# Editing a minibinder against a DUF2845 domain-containing protein

The target is a DUF2845 domain-containing protein from Betaproteobacteria.

Target sequence: MFRTERLTARWLLALGLALGSAMVLAHEPVARCFLLDESTVRCRGASNDGDEMQGSRMEVIALDGATLLEGKLGVDSTWTFKKPAQPFYVLFDTGPGLQVTVEQEEITAPPRGRTPRWMRTP

Starting binder sequence: QPPPSPELKRATQTLARYIQFLRKGRREFLDLEEARRALAVVKAEDPAILEQIKARLRKYLSEEEFAELMRGVQ

All structures and binding outcomes described here are computed predictions, not measurements.

## Variant 1: K24R and K59S

Is the K24R/K59S variant affinity-enhancing, affinity-reducing or neutral relative to the starting binder?

Prediction: Affinity-reducing, so the starting binder remains the working design. On binder helix 1, Arg24 keeps the lysine's salt bridge to target Glu106 but sits near the like-charged target Arg32. On helix 3, binder Lys59 pairs with target Glu28, whereas the short, neutral serine finds no lasting partner. Either change could explain the decline.

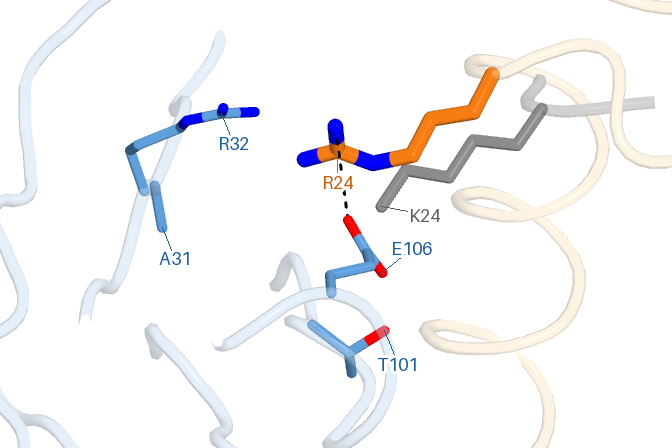
Close-up of K24R, with the old side chain gray, the new one orange, and target residues including Arg32 and Glu106 blue. Throughout, dashed lines are the polar contacts of just the one model drawn; the text follows the consensus of the predictions, so the two can differ.

## Variant 2: Q20M

If we make Q20M, do we lose affinity?

Prediction: Yes, modelled affinity falls sharply, and the edit is dropped. Gln20, on binder helix 1, rests against target Val100 and Thr101 and hydrogen-bonds to the latter's backbone. With methionine, the binder has no reliable placement. The likely reason is that a nonpolar side chain cannot replace the amide's hydrogen bond.

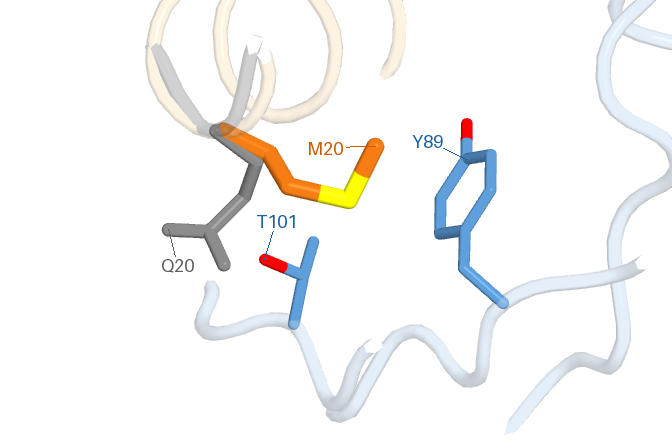
Close-up of Q20M with target Tyr89 and Thr101.

## Variant 3: R56Q

Should R56Q be considered a downgrade from the working design?

Prediction: Yes, a large downgrade, so arginine stays. From binder helix 3, Arg56 lies against target Glu28, forms a salt bridge with it and hydrogen-bonds to the backbone of target Gln99. Glutamine leaves the binding arrangement uncertain, probably because it lacks the charge and reach to link both sites.

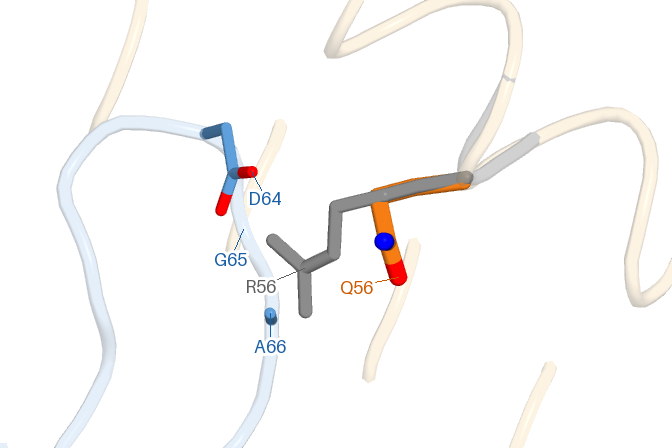
R56Q in the variant's modelled pose, with target Asp64, Gly65 and Ala66.

## Variant 4: Q52R

How does Q52R alter the way the binder recognises the target?

Prediction: Recognition improves, and Q52R joins the working design. Gln52, on binder helix 3, only grazes the target loop at Pro96 and Gly97. The longer arginine donates a hydrogen bond to the backbone of target Pro96. Binder Ile53 also settles against target Gly97, while binder Tyr60 loses its hydrogen bond to target Glu28. A closer fit to the loop appears to outweigh that loss.

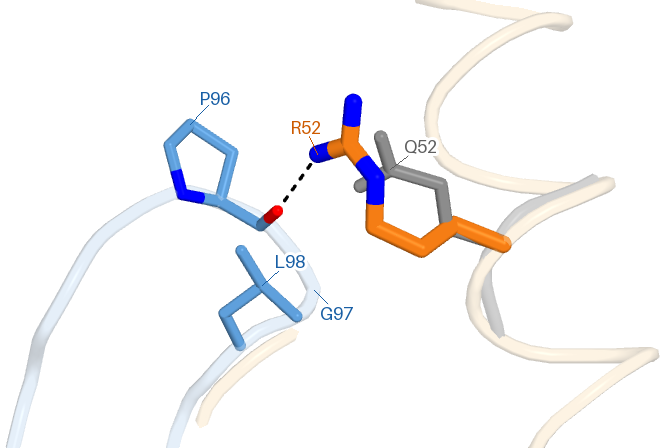
Close-up of Q52R with target Pro96, Gly97 and Leu98.

## Variant 5: Q13R and K24V

Would you classify Q13R with K24V as affinity-enhancing, affinity-reducing or neutral?

Prediction: Strongly affinity-reducing, and neither edit is kept. On binder helix 1, Gln13 touches target Leu91 and Lys24 pairs with target Glu106. Valine cannot form that salt bridge, which may contribute, but the new complex is too uncertain to show what either replacement does.

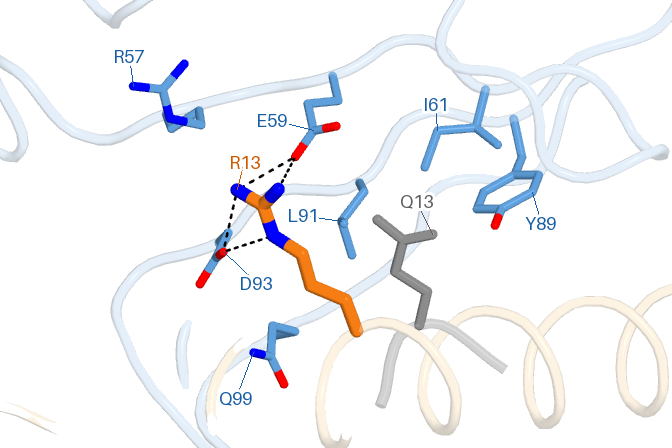
Close-up of Q13R with target residues including Glu59, Tyr89 and Leu91.

## Variant 6: R17Y and R52N

If we make R17Y and R52N, do we lose affinity?

Prediction: Yes, expected affinity falls steeply, and the working design stands. Arg17, on binder helix 1, lies across target Tyr89, Thr101 and Glu103, pairing with the glutamate's charge. Binder Arg52 bonds to the backbone of target Pro96. The variant has no dependable pose; lost charge at position 17 and lost reach at 52 are both plausible causes.

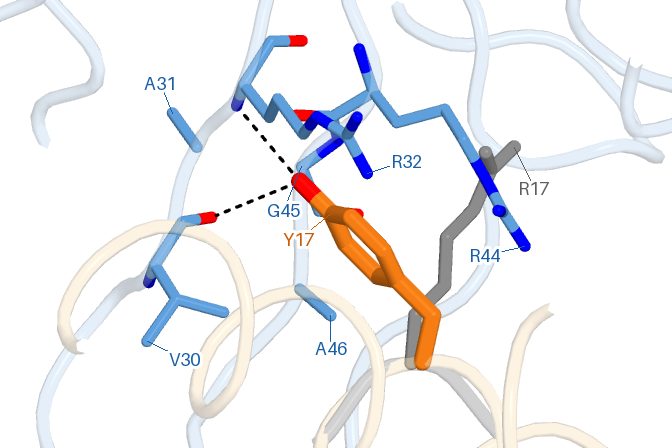
R17Y in the variant's modelled pose, with target residues including Val30, Arg32 and Arg44.

## Variant 7: K59E

Does K59E count as a downgrade from the working design?

Prediction: Yes, a severe one, so lysine stays. Binder Lys59 forms a salt bridge with target Glu28. Reversing its charge would turn attraction into repulsion, which may be why the variant cannot be placed with any certainty. The decline in variant 1, which also removes this bridge, fits that reading.

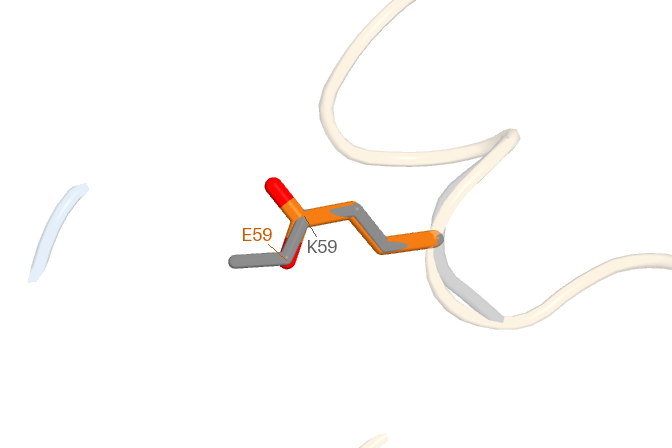
Close-up of K59E, with no target residue near enough to be drawn.

## Variant 8: R17A and Y60Q

How do R17A and Y60Q change recognition of the target?

Prediction: Recognition worsens greatly, and both edits are discarded. Alanine has neither the length nor the charge that binder Arg17 brings to target Tyr89, Thr101 and Glu103. Tyr60, on binder helix 3, only brushes target Glu28 in the working design. Losing the arginine is a plausible cause, but paired edits and an unresolved pose leave the question open.

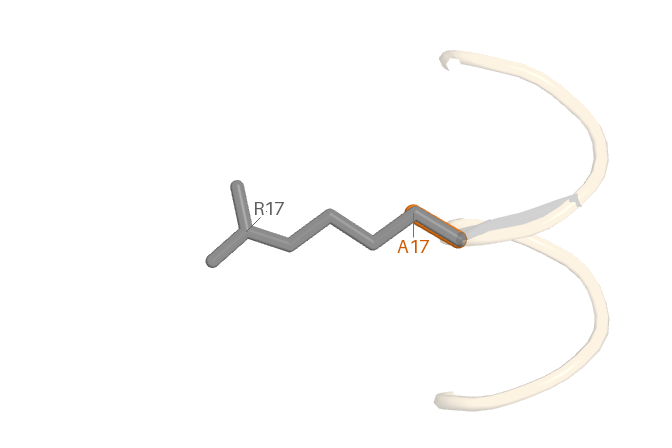
Close-up of R17A, with no target residue within drawing range.

## Variant 9: K9R

Is K9R affinity-enhancing, affinity-reducing or neutral?

Prediction: About neutral, and the working design keeps lysine. Lys9, on binder helix 1, pairs with target Glu59 while sitting close to the positive target Arg57. Arginine retains the like-charged neighbour and loses the salt bridge, suggesting that this bridge adds little.

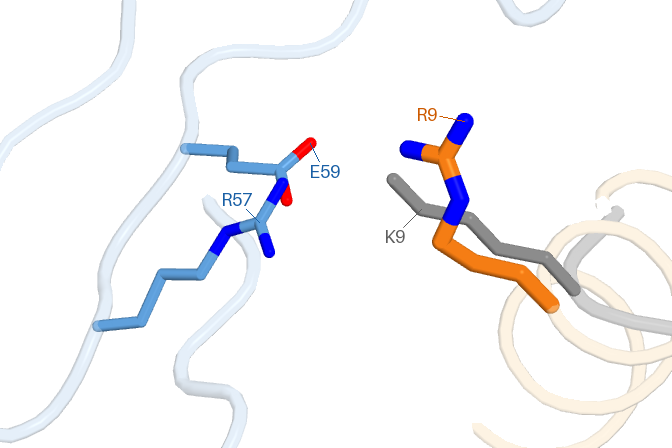
Close-up of K9R with target Arg57 and Glu59.

## Variant 10: R23L

Do we lose affinity by making R23L?

Prediction: Yes, computed affinity falls a long way, and the edit is rejected. Arg23, on binder helix 1, makes only glancing contact with target Pro29 and Val30, and leucine makes no persistent contact. These contacts do not explain so large an effect.

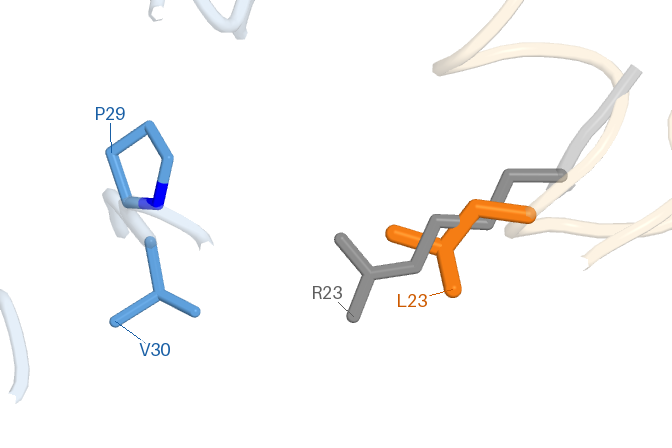
Close-up of R23L with target Pro29 and Val30.

## Variant 11: Q13R and A16Q

Should we regard Q13R with A16Q as a downgrade?

Prediction: Yes, a major downgrade, so neither is adopted. Binder position 13 leaves target Leu91 to lie against target Tyr89 and hydrogen-bond to the backbone of target Gly65. On the same helix, Gln16 touches target Gln99, as alanine does.

The binder shifts, however, and its Lys9, Arg52 and Ile53 lose their respective interactions with target Glu59, Pro96 and Gly97. Extra bulk at position 16 may push it out of place, though A16Q is not tested alone.

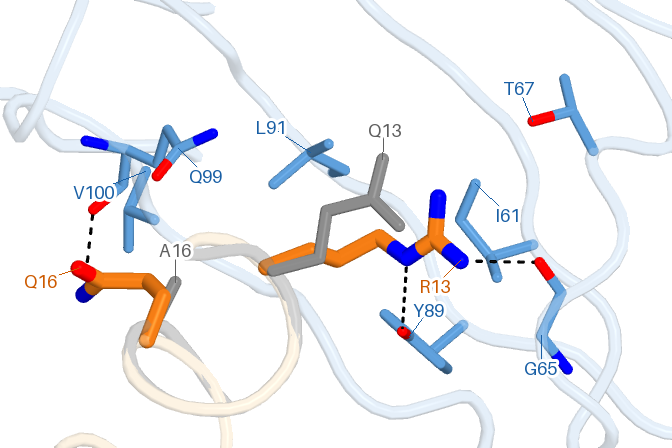
Close-up of Q13R and A16Q with target residues including Gly65, Tyr89, Leu91 and Gln99.

## Variant 12: R17A and F21V

What do R17A and F21V do to recognition?

Prediction: Recognition becomes much worse, and the working design is unchanged. Arg17 and Phe21, a turn apart on binder helix 1, both lean on target Glu103. Shrinking them removes the arginine's salt bridge and probably much of the packing on this target strand. No trustworthy arrangement emerges for the variant.

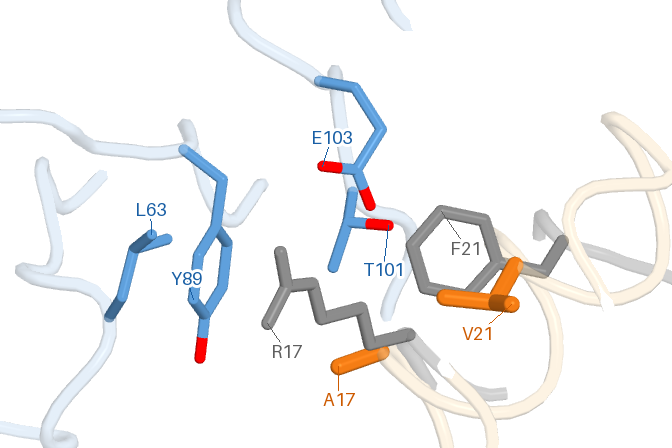
Close-up of R17A and F21V with target Leu63, Tyr89, Thr101 and Glu103.

## Variant 13: Q20N and K24R

Is Q20N with K24R affinity-enhancing, affinity-reducing or neutral?

Prediction: Affinity-enhancing, and both edits join Q52R in the working design. Binder Asn20 gives up glutamine's packing on target Val100 and Thr101, but keeps the backbone hydrogen bond and adds a hydrogen bond to target Glu106. Where the lysine pairs only with target Glu106, binder Arg24 rests on that residue and forms salt bridges with both it and target Glu105. Binder Arg23 now pairs with target Glu106 too.

This network plausibly suits the target's acidic helix. K24R also appears in the less favoured variant 1, so its value may depend on the accompanying edit.

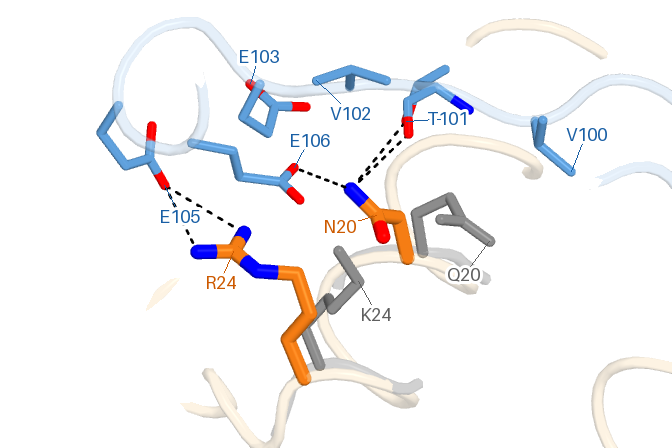
Close-up of Q20N and K24R with target residues including Thr101, Glu105 and Glu106.

## Variant 14: R17P and R24Y

If we introduce R17P and R24Y, is affinity lost?

Prediction: Yes, modelled affinity drops heavily, so both arginines stay. Binder Arg17 pairs with target Glu103, and binder Arg24 with target Glu105 and Glu106. Neither replacement is charged, and proline may also distort helix 1 because it lacks a backbone amide hydrogen. Where the edited binder would sit is unclear.

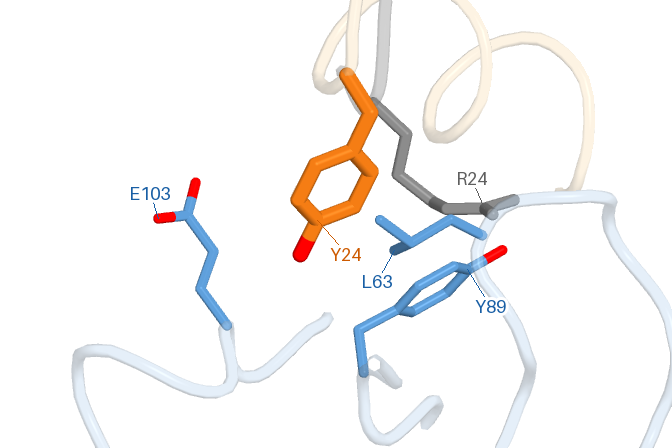
R24Y in the variant's modelled pose, with target Leu63, Tyr89 and Glu103.

## Variant 15: R24N and I49R

Is R24N with I49R a downgrade from the working design?

Prediction: Yes, a large one, and both edits are set aside. Asparagine cannot reproduce the salt bridges from binder Arg24 to target Glu105 and Glu106. On binder helix 3, a long, charged arginine replaces Ile49, which sits against the nonpolar ring of target Pro96. Either change could be responsible, and the resulting pose is too doubtful to interpret.

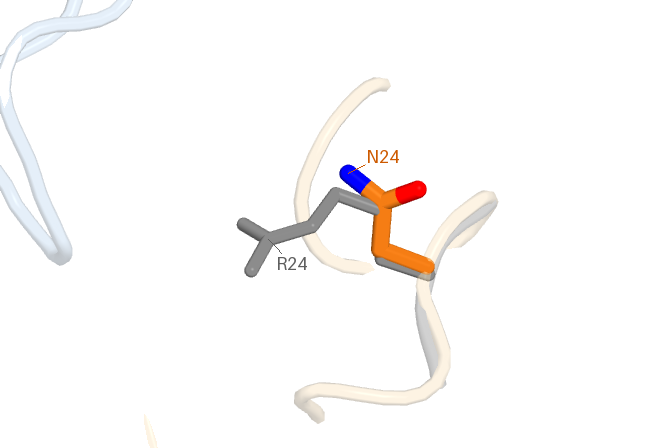
Close-up of R24N, with no target residue close enough to appear.

## Variant 16: Q13R and I49T

How do Q13R and I49T alter the way the binder recognises the target?

Prediction: Recognition improves, and both edits are carried forward. Binder Arg13 keeps glutamine's contact with target Leu91 and gains a salt bridge to target Glu59, which binder Lys9 gives up. Binder Thr49 rests on target Pro96, as isoleucine does, while binder Lys59 loses its packing against target Glu28 but retains the salt bridge.

Arginine's hydrocarbon stem and charged tip seem suited to a leucine beside a glutamate. Still, Q13R fares poorly with other partners in variants 5 and 11, so the credit belongs to the pair.

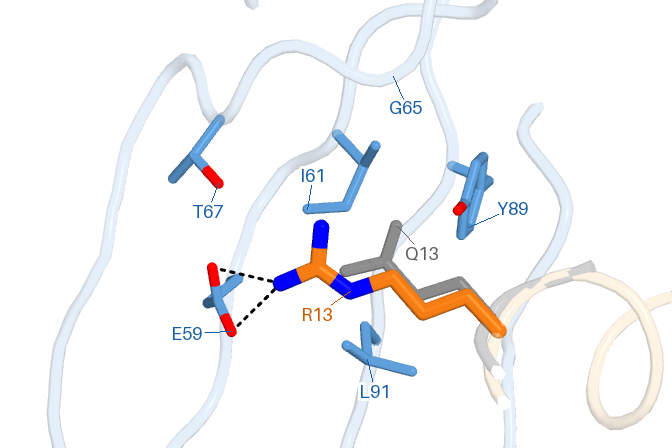
Close-up of Q13R with target residues including Glu59, Ile61 and Leu91.

## Variant 17: N20H and R24V

Would you class N20H with R24V as affinity-enhancing, affinity-reducing or neutral?

Prediction: Affinity-reducing, and neither edit is kept. Binder His20 trades asparagine's bonds to the target's Thr101 backbone and Glu106 for packing on target Tyr89, Thr101 and Glu103, with hydrogen bonds to the latter two. Binder Val24 touches target Glu103 but loses the bridges to target Glu105 and Glu106.

The binder shifts, bringing its Pro4, Leu8 and Thr12 onto target Pro96. Its Arg17 loses interactions with target Thr101 and Glu103, and its Phe21 leaves that glutamate. The new contacts apparently do not make up for the lost ones.

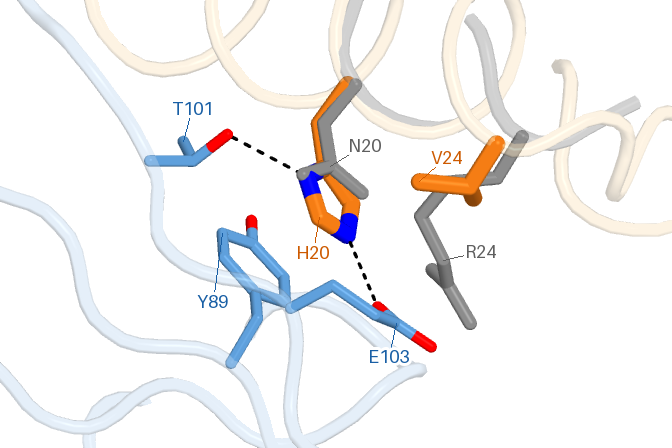
N20H and R24V in the variant's modelled pose, with target Tyr89, Thr101 and Glu103.

## The final design

Variant 16 is the best design overall. It carries Q13R, Q20N, K24R, I49T and Q52R, and is predicted to be far better than the starting binder, with a well-defined modelled interface.

Final binder sequence: QPPPSPELKRATRTLARYINFLRRGRREFLDLEEARRALAVVKAEDPATLERIKARLRKYLSEEEFAELMRGVQ

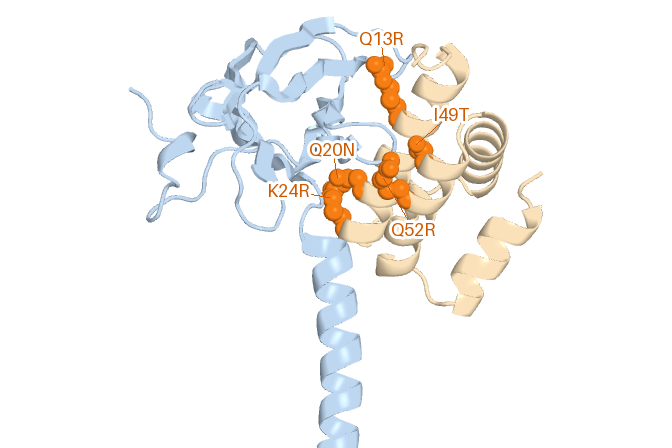
The whole final complex, with the target pale blue, the binder pale orange, and side chains that differ from the start as orange spheres.

## What this target wants from a binder

The predictions favour positive side chains facing the target's glutamates, supported by hydrogen bonds to its backbone.

On binder helix 1, they favour arginine at 13 for target Glu59 and Leu91, at 17 for target Glu103 and its neighbours, and at 23 and 24 for the acidic patch of target Glu105 and Glu106. Binder position 20 does best with an amide that bonds to the backbone of target Thr101. Binder Thr12 and the small Ala16 meet target Gln99, and the aromatic binder Phe21 covers target Glu103. Binder position 9 accepts lysine or arginine.

On binder helix 3, they favour arginine at 52 and 56 to reach the target backbone from Pro96 to Gln99, with positive charge at 56 and 59 for target Glu28. Binder Thr49 and Ile53 supply compact packing against target Pro96 and Gly97.

Single edits argue against methionine at binder position 20, leucine at 23, glutamine at 56 and glutamate at 59. Paired edits argue, less directly, against removing positive charge at 17 or 24, or adding bulk at 16 or 49. New contacts tend to help in these predictions when the binder holds its position and keeps its main salt bridges.